Recognition of staphylococcal TRAP by a nanobody

The target is the signal transduction protein TRAP from Staphylococcus. Its site combines an exposed β-strand, a neighbouring loop and helical segments bearing charged side chains. The binder is a nanobody of 118 residues.

Target sequence: MKFYITYGTYGYLNQIQLNNENHDLLIFSGNDQSVMIEETNGETIFQQPKKFRVLTRLGSISSDDFHTLISIPTTEDHKYQLEKKLENYLPHSEEYDGFNTYRLLKPLQSNIYKVLLGFSSRKAYEDYKKSSAFREHFSKEAVRPLAGSSSAHASYLEQFFYPISKED

Starting nanobody: QVQLVESGGGLVRPGGSLRLSCAASGSGIDIYGSGWYRQAPGKQRELVARITREGKAYYADSVKGRFTISRDNAKNAVYLQMNSLKPEDTAVYYCNAFIKNGVLEEYWGQGTQVTVSS

Backbone model:
């Protein structure tokens, strides 16, 4: 199972989606650009995607949900340890209201792991973010020891994916 | 194709015992974490017990001291020993497991009925 991410204007991405109805393509509104994702066992139709292997999968990805994509940087020396730490977390979806989606994504082209979390609303995510589960497994502090500690300004970040506005 | 199949449910009188079993079918599978959930009529599904891959167990307060979860990795099986059963334990009991078969995913069984009645 592979996971592909590409960015662009909504008009550009929407044309790709319309021309490839046999692919499960989802479009979201990001901070600066629209984002499109594809989760598949087949070949991607994206030309220059960010490429990942799915390690852990819970629930479906809905274009109506709020998502956060967490970038967790590491080094060649720490890749295995970080992957095992993240893979040992088992999401307890029944314990969190509105928690619908989890993906642990192994990079194929870099040293930046991705965690996709999907929620019924932004508020549901903010409530989850206060949990011990988030603090212990996904916070910048929790993953910092494996991010190449001598360069502590590693590219840990969160990106927010919103449902597409009808005004676009 | 991975499937979880529960067994061992039935009718029992208060104070009695039952042992639920959950078996994972399929070859080359790797079970990470497992648990039992239950759902009574008109109620939300709730956690009963969870066991990690390493064998560490966690219990809901309502069953602590009465129920014991265990696993047998050689048989790809998870068990719930239920002692000192009460009418409020009446529910459909569901097996849940995270299973790695390429991708680590969550699986649910079909459920087994437990009825505690005089």
């Amino acid at each position: 199972m592979k996971f592909y991410i590409t960015y662009g204007t909504y008009g550009y991405l929407n044309q790709i989606q319309l021309n490839n109805e046999n692919h499960d393509l989802l479009i979201f509104s990001g901070n600066d650009q629209s984002v499109m994702i594809e989760e598949t066992n087949g070949e991607t139709i994206f030309q220059q995607p960010k490429k990942f292997r799915v390690l852990t999968r819970l629930g479906s990805i809905s274009s109506d949900d709020f998502h956060t994509l967490i970038s967790i940087p590491t080094t060649e020396d720490h890749k295995y340890q970080l992957e095992k730490k993240l893979e040992n977390y088992l999401p307890h979806s029944e314990e969190y209201d509105g928690f619908n989606t989890y993906r642990l994504l192994k990079p194929l082209q870099s040293n930046i792991y991705k965690v996709l979390l999907g929620f019924s609303s932004r508020k549901a995510y903010e409530d989850y973010k206060k949990s011990s589960a988030f603090r212990e497994h996904f916070s910048k502090e929790a993953v910092r020891p494996l991010a190449g500690s001598s360069s502590a300004h590693a590219s840990y970040l969160e990106q927010f994916f919103y449902p597409i506005s009808k005004e676009d | 194709q991975v499937q979880l199949v529960e067994s061992g449910g039935g009718l029992v009188r208060p104070g009695g015992s039952l042992r639920l079993s959950c078996a994972a079918s399929g070859s080359g599978i790797d079970i990470y974490g497992s648990g039992w959930y239950r759902q009574a009529p008109g109620k939300q599904r709730e956690l009963v017990a969870r066991i990690t891959r390493e064998g560490k167990a966690y219990y809901a307060d309502s069953v602590k001291g009465r129920f014991t979860i265990s696993r047998d990795n050689a048989k790809n099986a998870v068990y719930l020993q239920m002692n000192s059963l009460k009418p409020e334990d009446t529910a459909v009991y569901y097996c849940n497991a995270f299973i790695k078969n390429g991708v680590l995913e969550e699986y649910w069984g079909q459920g087994t009925q437990v009825t505690v009645s005089s």

Numbering is sequential along each chain and follows no antibody scheme. At the outset, the nanobody's CDR3 runs beside TRAP strand residues L55 to L58 and reaches L90 and P91, while CDR2 and the framework meet TRAP H92, E94 and E95. All structures and binding outcomes here come from computation, and none is measured. Each mutant is compared with the parent sequence, the best nanobody so far, from which it is made.

The edit Y32L replaces a CDR1 tyrosine that only grazes TRAP E87 and L90. Predicted binding surpasses that of the parent sequence, and the edit is kept. L32 settles against TRAP L90, and this nonpolar pairing probably outweighs two lost contacts, from binder R50 and W108 to TRAP E95 and E94, respectively.

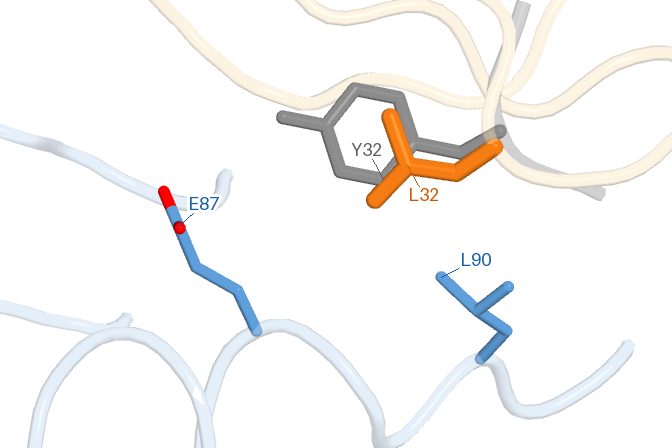
Y32L beside TRAP E87 and L90, with the old side chain gray, the new one orange and target residues blue. In every panel, a dashed line is a polar contact in that particular model; the text follows the consensus of the predictions, so the two can differ.

L104R alters a CDR3 leucine that lies against TRAP T56 and L90 and shares backbone hydrogen bonds with TRAP L55 and R57. The edit is predicted to leave a far poorer binder. No reliable bound arrangement emerges, so a poor fit between the charge and this partly nonpolar spot is only a possible cause.

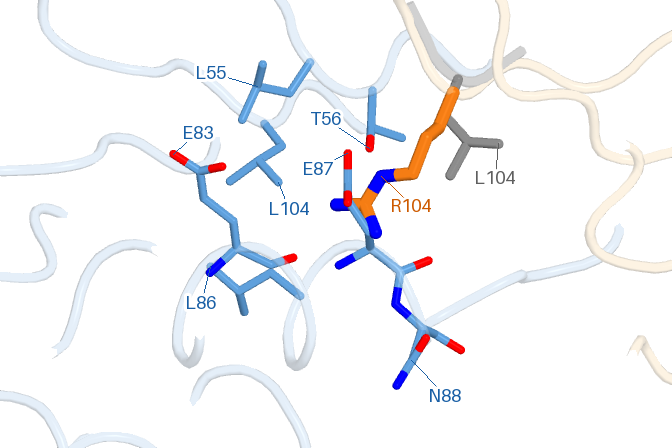
L104R laid onto the parent's pose, near TRAP L55, T56, E83 and E87.

F98I changes the CDR3 residue resting on TRAP L58, L90 and P91. Modelled binding drops. Isoleucine keeps the two leucines but misses the proline, and new contacts from other binder residues to TRAP E94 do not compensate. The broader ring seems better able to span this patch.

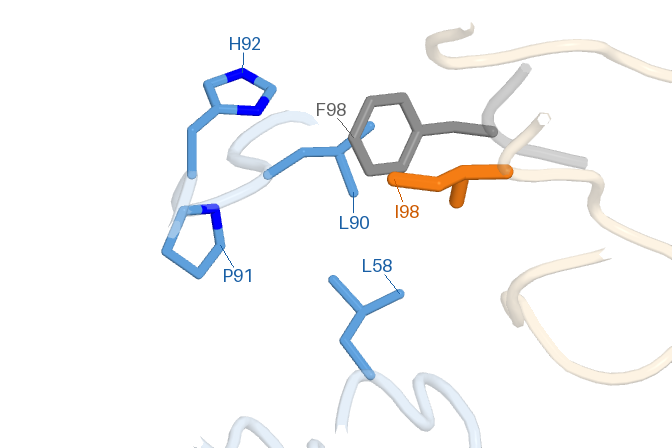
F98I with TRAP L58, L90, P91 and H92.

K100N replaces a CDR3 lysine that forms a salt bridge with TRAP E87 while lying near the like charge of TRAP K84. The computed complex appears much less stable than that of the parent sequence. The mutant cannot be placed with confidence, which suggests that the salt bridge matters more than the nearby repulsion.

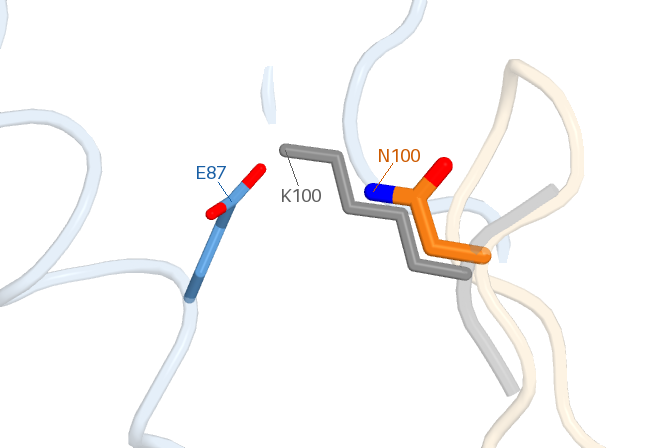
K100N with TRAP E87.

L104F/E105D/E106Y changes the strand-paired leucine, a glutamate bridged to TRAP R57, and another that skims TRAP L58, H92 and S93. Predicted binding trails far behind that of the parent sequence. Without a dependable model of the complex, the loss cannot be assigned to either added ring or to the shortened acid.

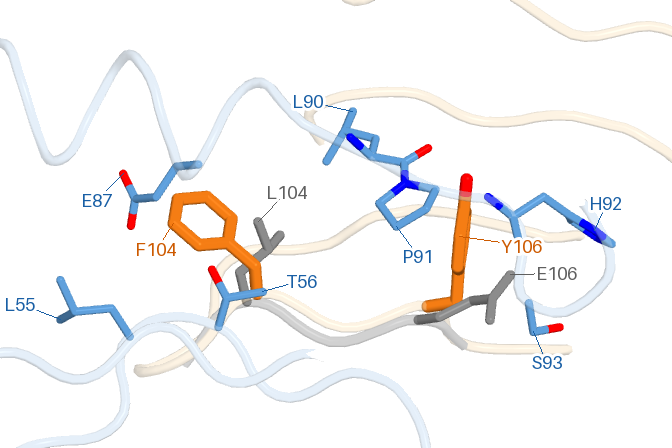
L104F and E106Y laid onto the parent's pose, near TRAP T56, L90, H92 and S93.

F98D puts an acid in place of the ring covering TRAP L58, L90 and P91. The expected result is a much weaker binder. No convincing pose is found, plausibly because a short, charged side chain covers little of this nonpolar surface and is costly to remove from water.

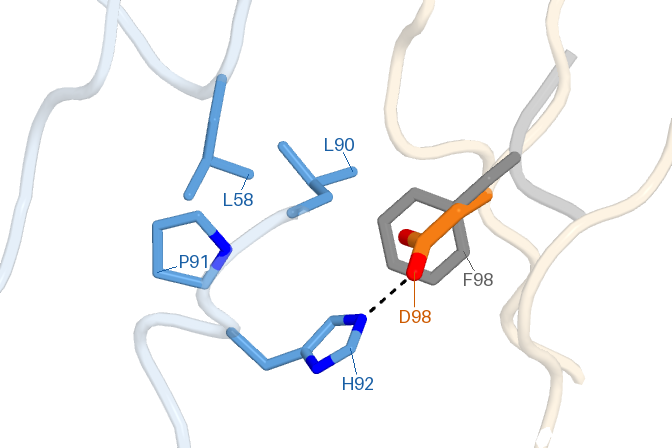
F98D with TRAP L58, L90, P91 and H92.

E106Q neutralizes the CDR3 glutamate lying loosely by TRAP L58, H92 and S93. Predicted binding rises, and the edit joins Y32L in the parent sequence. Q106 contacts TRAP L58 and hydrogen-bonds to TRAP E94. Binder Y37 also bonds to that glutamate, and binder R50 regains its salt bridge with TRAP E95. An amide probably suits this acidic region because it donates hydrogen bonds where a carboxylate would be repelled.

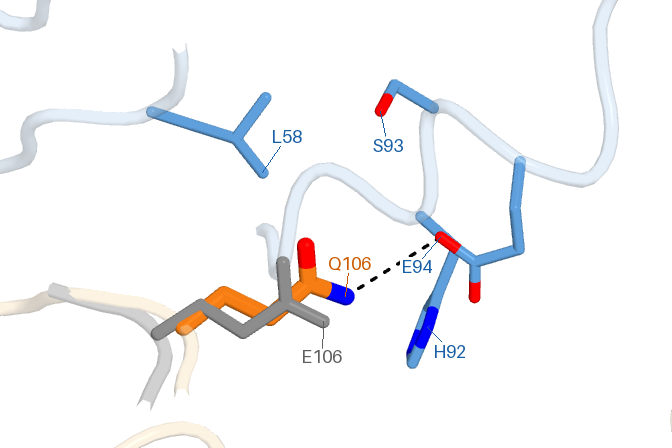
E106Q with TRAP L58, H92, S93 and E94.

L32P/L104I/E105R alters side chains that meet TRAP L90, T56 and R57, respectively. The modelled complex appears far less stable than the parent's. P32 loses hold of TRAP L90, and R105 faces TRAP R57 with a like charge instead of a salt bridge, while I104 keeps the backbone pairing. Either of the first two changes could be costly, but their effects are not separated.

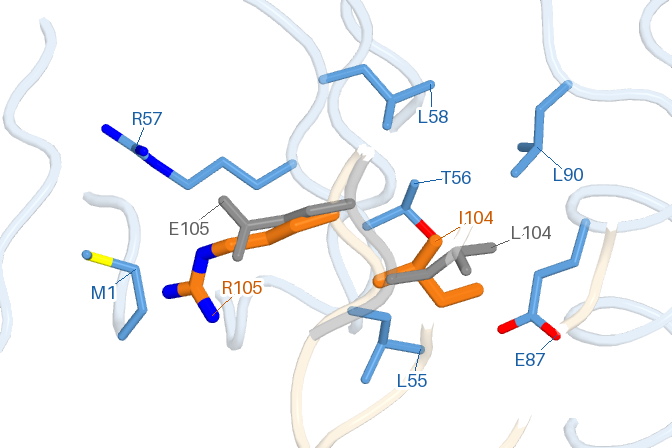
L104I and E105R with TRAP L55, T56, R57 and E87.

L104Y places an aromatic side chain where leucine touches TRAP T56. Computed binding falls short of that of the parent sequence. The backbone bonds persist and tyrosine also reaches TRAP E87, although binder F98 loses contact with TRAP H92. These contacts do not clearly explain the decline.

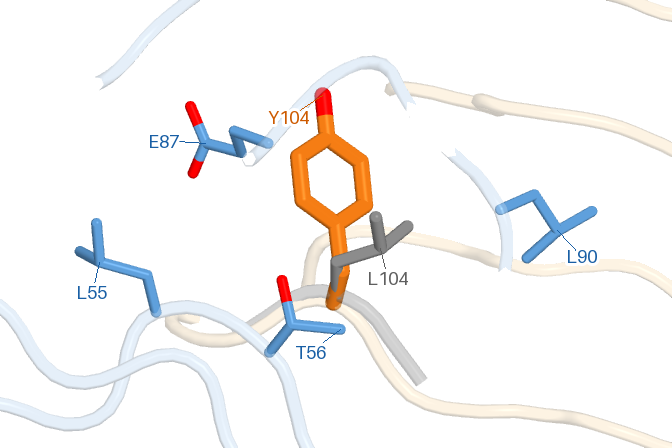
L104Y with TRAP L55, T56, E87 and L90.

G33E/V103M/L104I changes a CDR1 glycine that scarcely meets TRAP L90 and two CDR3 residues resting on TRAP T56. Together the edits are predicted to make a better binder, and all three are carried forward. E33 lies against TRAP L90 and hydrogen-bonds to TRAP H92. M103 spreads over TRAP M1, V54, L55 and R57, while I104 adds contacts with TRAP E87 and L90. Fuller coverage of loop and strand is the likely benefit, though no single edit can be credited.

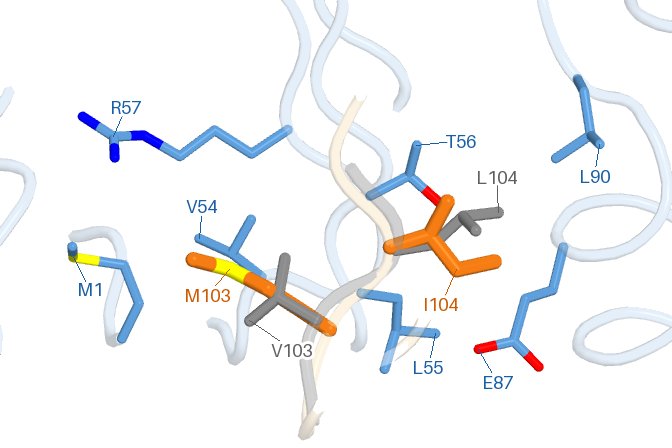
V103M and L104I with TRAP M1, V54 to R57, E87 and L90.

K100R/N101G/G102E alters the lysine paired with TRAP E87 and two neighbours without lasting target contacts. Predicted binding stays level, and the parent sequence is retained. R100 preserves the salt bridge, and E102 gains a hydrogen bond to the backbone of TRAP M1, with no evident net benefit.

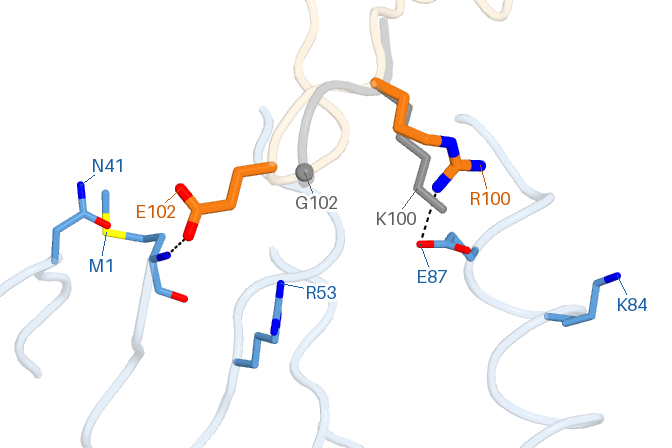
K100R and G102E with TRAP M1, K84 and E87.

E33G/F98L/I104V shrinks three side chains that all touch TRAP L90, the first two also meeting TRAP H92. The computed complex appears much less stable than the parent's. G33 lacks the bond to that histidine, L98 gives up TRAP P91 and H92 while gaining Y89, and V104 no longer reaches TRAP L90. Thinner packing around the loop probably accounts for the combined loss.

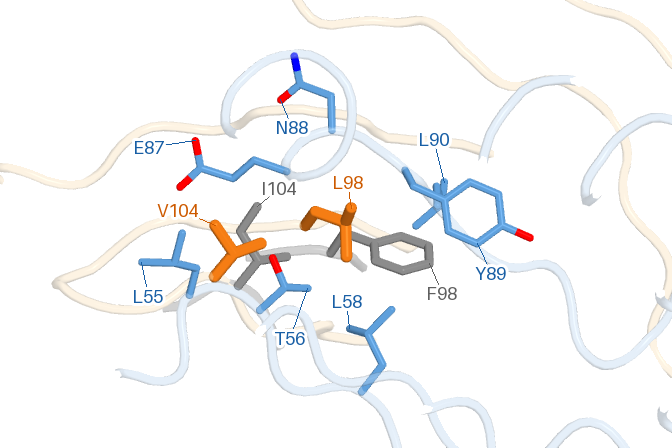
F98L and I104V with TRAP T56, L58, E87, Y89 and L90.

K100R alone exchanges the lysine near TRAP K84 and E87 for another base. Predicted binding resembles that of the parent sequence, so lysine stays. Arginine maintains the bridge to TRAP E87. Set beside K100N, this suggests that a long, positive side chain matters more than its exact shape.

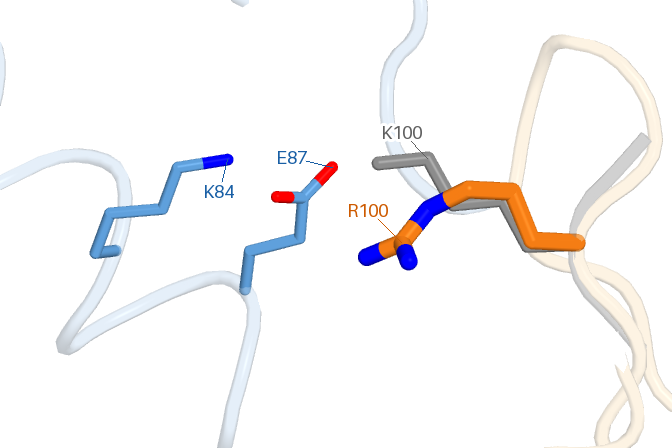
K100R with TRAP K84 and E87.

F98R/M103V/I104L replaces the ring on the TRAP loop and returns two residues along the TRAP strand to their starting identities. The mutant is predicted to be a far poorer binder. R98 gains hydrogen bonds to the loop and a salt bridge with TRAP E94 but leaves TRAP L58, and the other two side chains retreat to TRAP T56. The new polar contacts apparently cannot repay the lost packing.

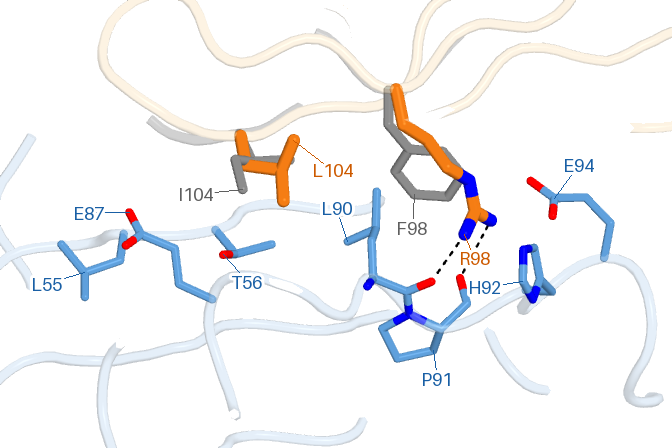
F98R and I104L with TRAP T56, L90, P91, H92 and E94.

R50S shortens the CDR2 arginine that lies against TRAP H92, hydrogen-bonds to it and pairs with TRAP E95. Modelled binding drops sharply. Serine makes no persistent target contact, presumably lacking both the reach and the charge for this region.

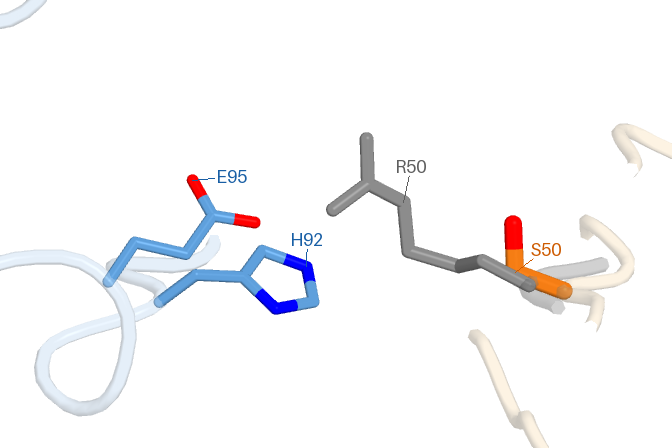
R50S with TRAP H92 and E95.

M103P replaces the methionine lying across TRAP M1, V54, L55 and R57. The predicted complex appears about as stable as the parent's, and the edit is not kept. Proline retains all of these partners except TRAP M1, so that contact seems dispensable.

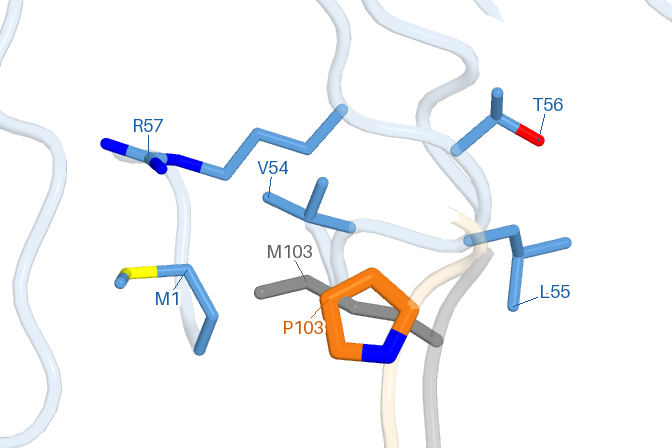
M103P with TRAP M1 and V54 to R57.

L32V/F98M/I104R changes three nonpolar residues gathered around TRAP L90. Computed binding trails that of the parent sequence. V32 only brushes that leucine, M98 misses TRAP P91 and H92, and binder K100 loses its salt bridge. R104 keeps the strand pairing and bonds to the backbone of TRAP E87, so arginine can be accommodated in this setting. Reduced loop packing may again contribute to the loss.

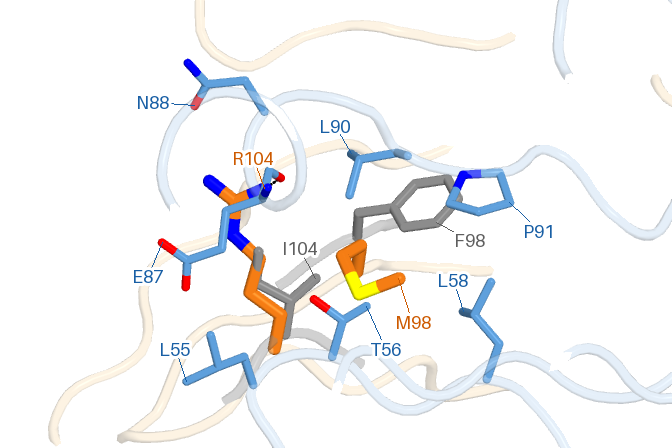
F98M and I104R with TRAP T56, L58, E87, L90 and P91.

E33Q removes the charge from the residue touching TRAP L90 and bonded to TRAP H92. The edit is predicted to leave binding essentially unchanged, and glutamate stays. Glutamine makes both contacts, implying that they depend on length and hydrogen bonding more than on charge.

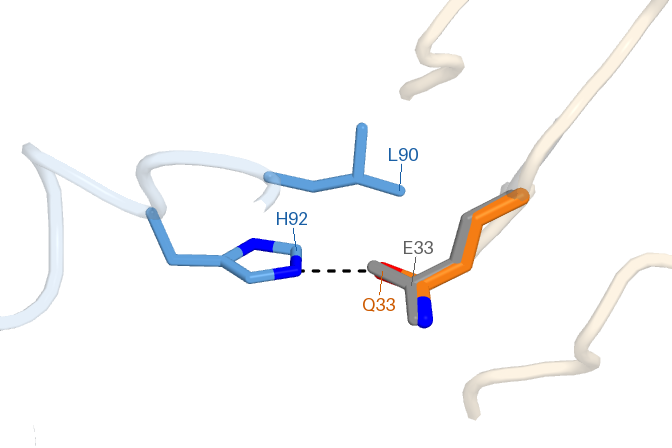
E33Q with TRAP L90 and H92.

The best design overall carries Y32L/G33E/V103M/L104I/E106Q. Its interface is modelled with confidence, and its predicted binding is far better than that of the starting nanobody.

Final nanobody: QVQLVESGGGLVRPGGSLRLSCAASGSGIDILESGWYRQAPGKQRELVARITREGKAYYADSVKGRFTISRDNAKNAVYLQMNSLKPEDTAVYYCNAFIKNGMIEQYWGQGTQVTVSS

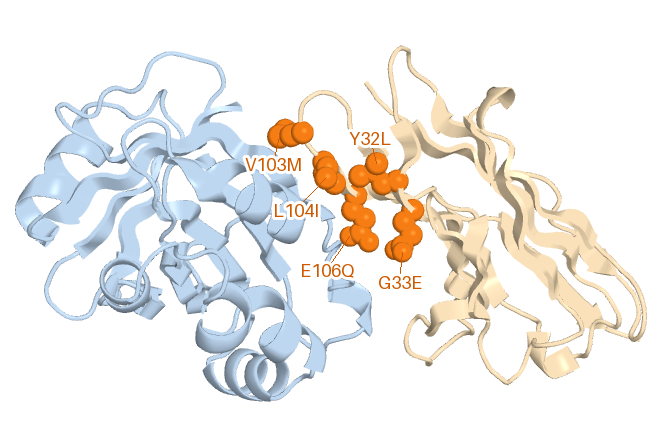
The final complex, with TRAP pale blue, the nanobody pale orange and side chains that differ from the start as orange spheres.

Against TRAP, the predictions favor a binder that pairs its CDR3 backbone with target L55 and R57 and packs closely around target L90. In the nanobody, that means phenylalanine at 98 and leucine at 32. Glutamate at 33, methionine at 103 and isoleucine at 104 are favored as a group, within which glutamine at 33 or proline at 103 serves about equally well.

Around this core, the predictions favor side chains that complement the target's charges: arginine at 50 for TRAP H92 and E95, lysine or arginine at 100 for TRAP E87, and glutamine at 106, alongside framework Y37, for TRAP E94. Glutamate at 105 suits TRAP R57, although it is never varied alone. They disfavor giving up the ring at 98, placing short neutral residues at 50 or 100, and introducing tyrosine or arginine at 104. Extra polar contacts bring no predicted gain in mutants that also surrender packing on the target's loop.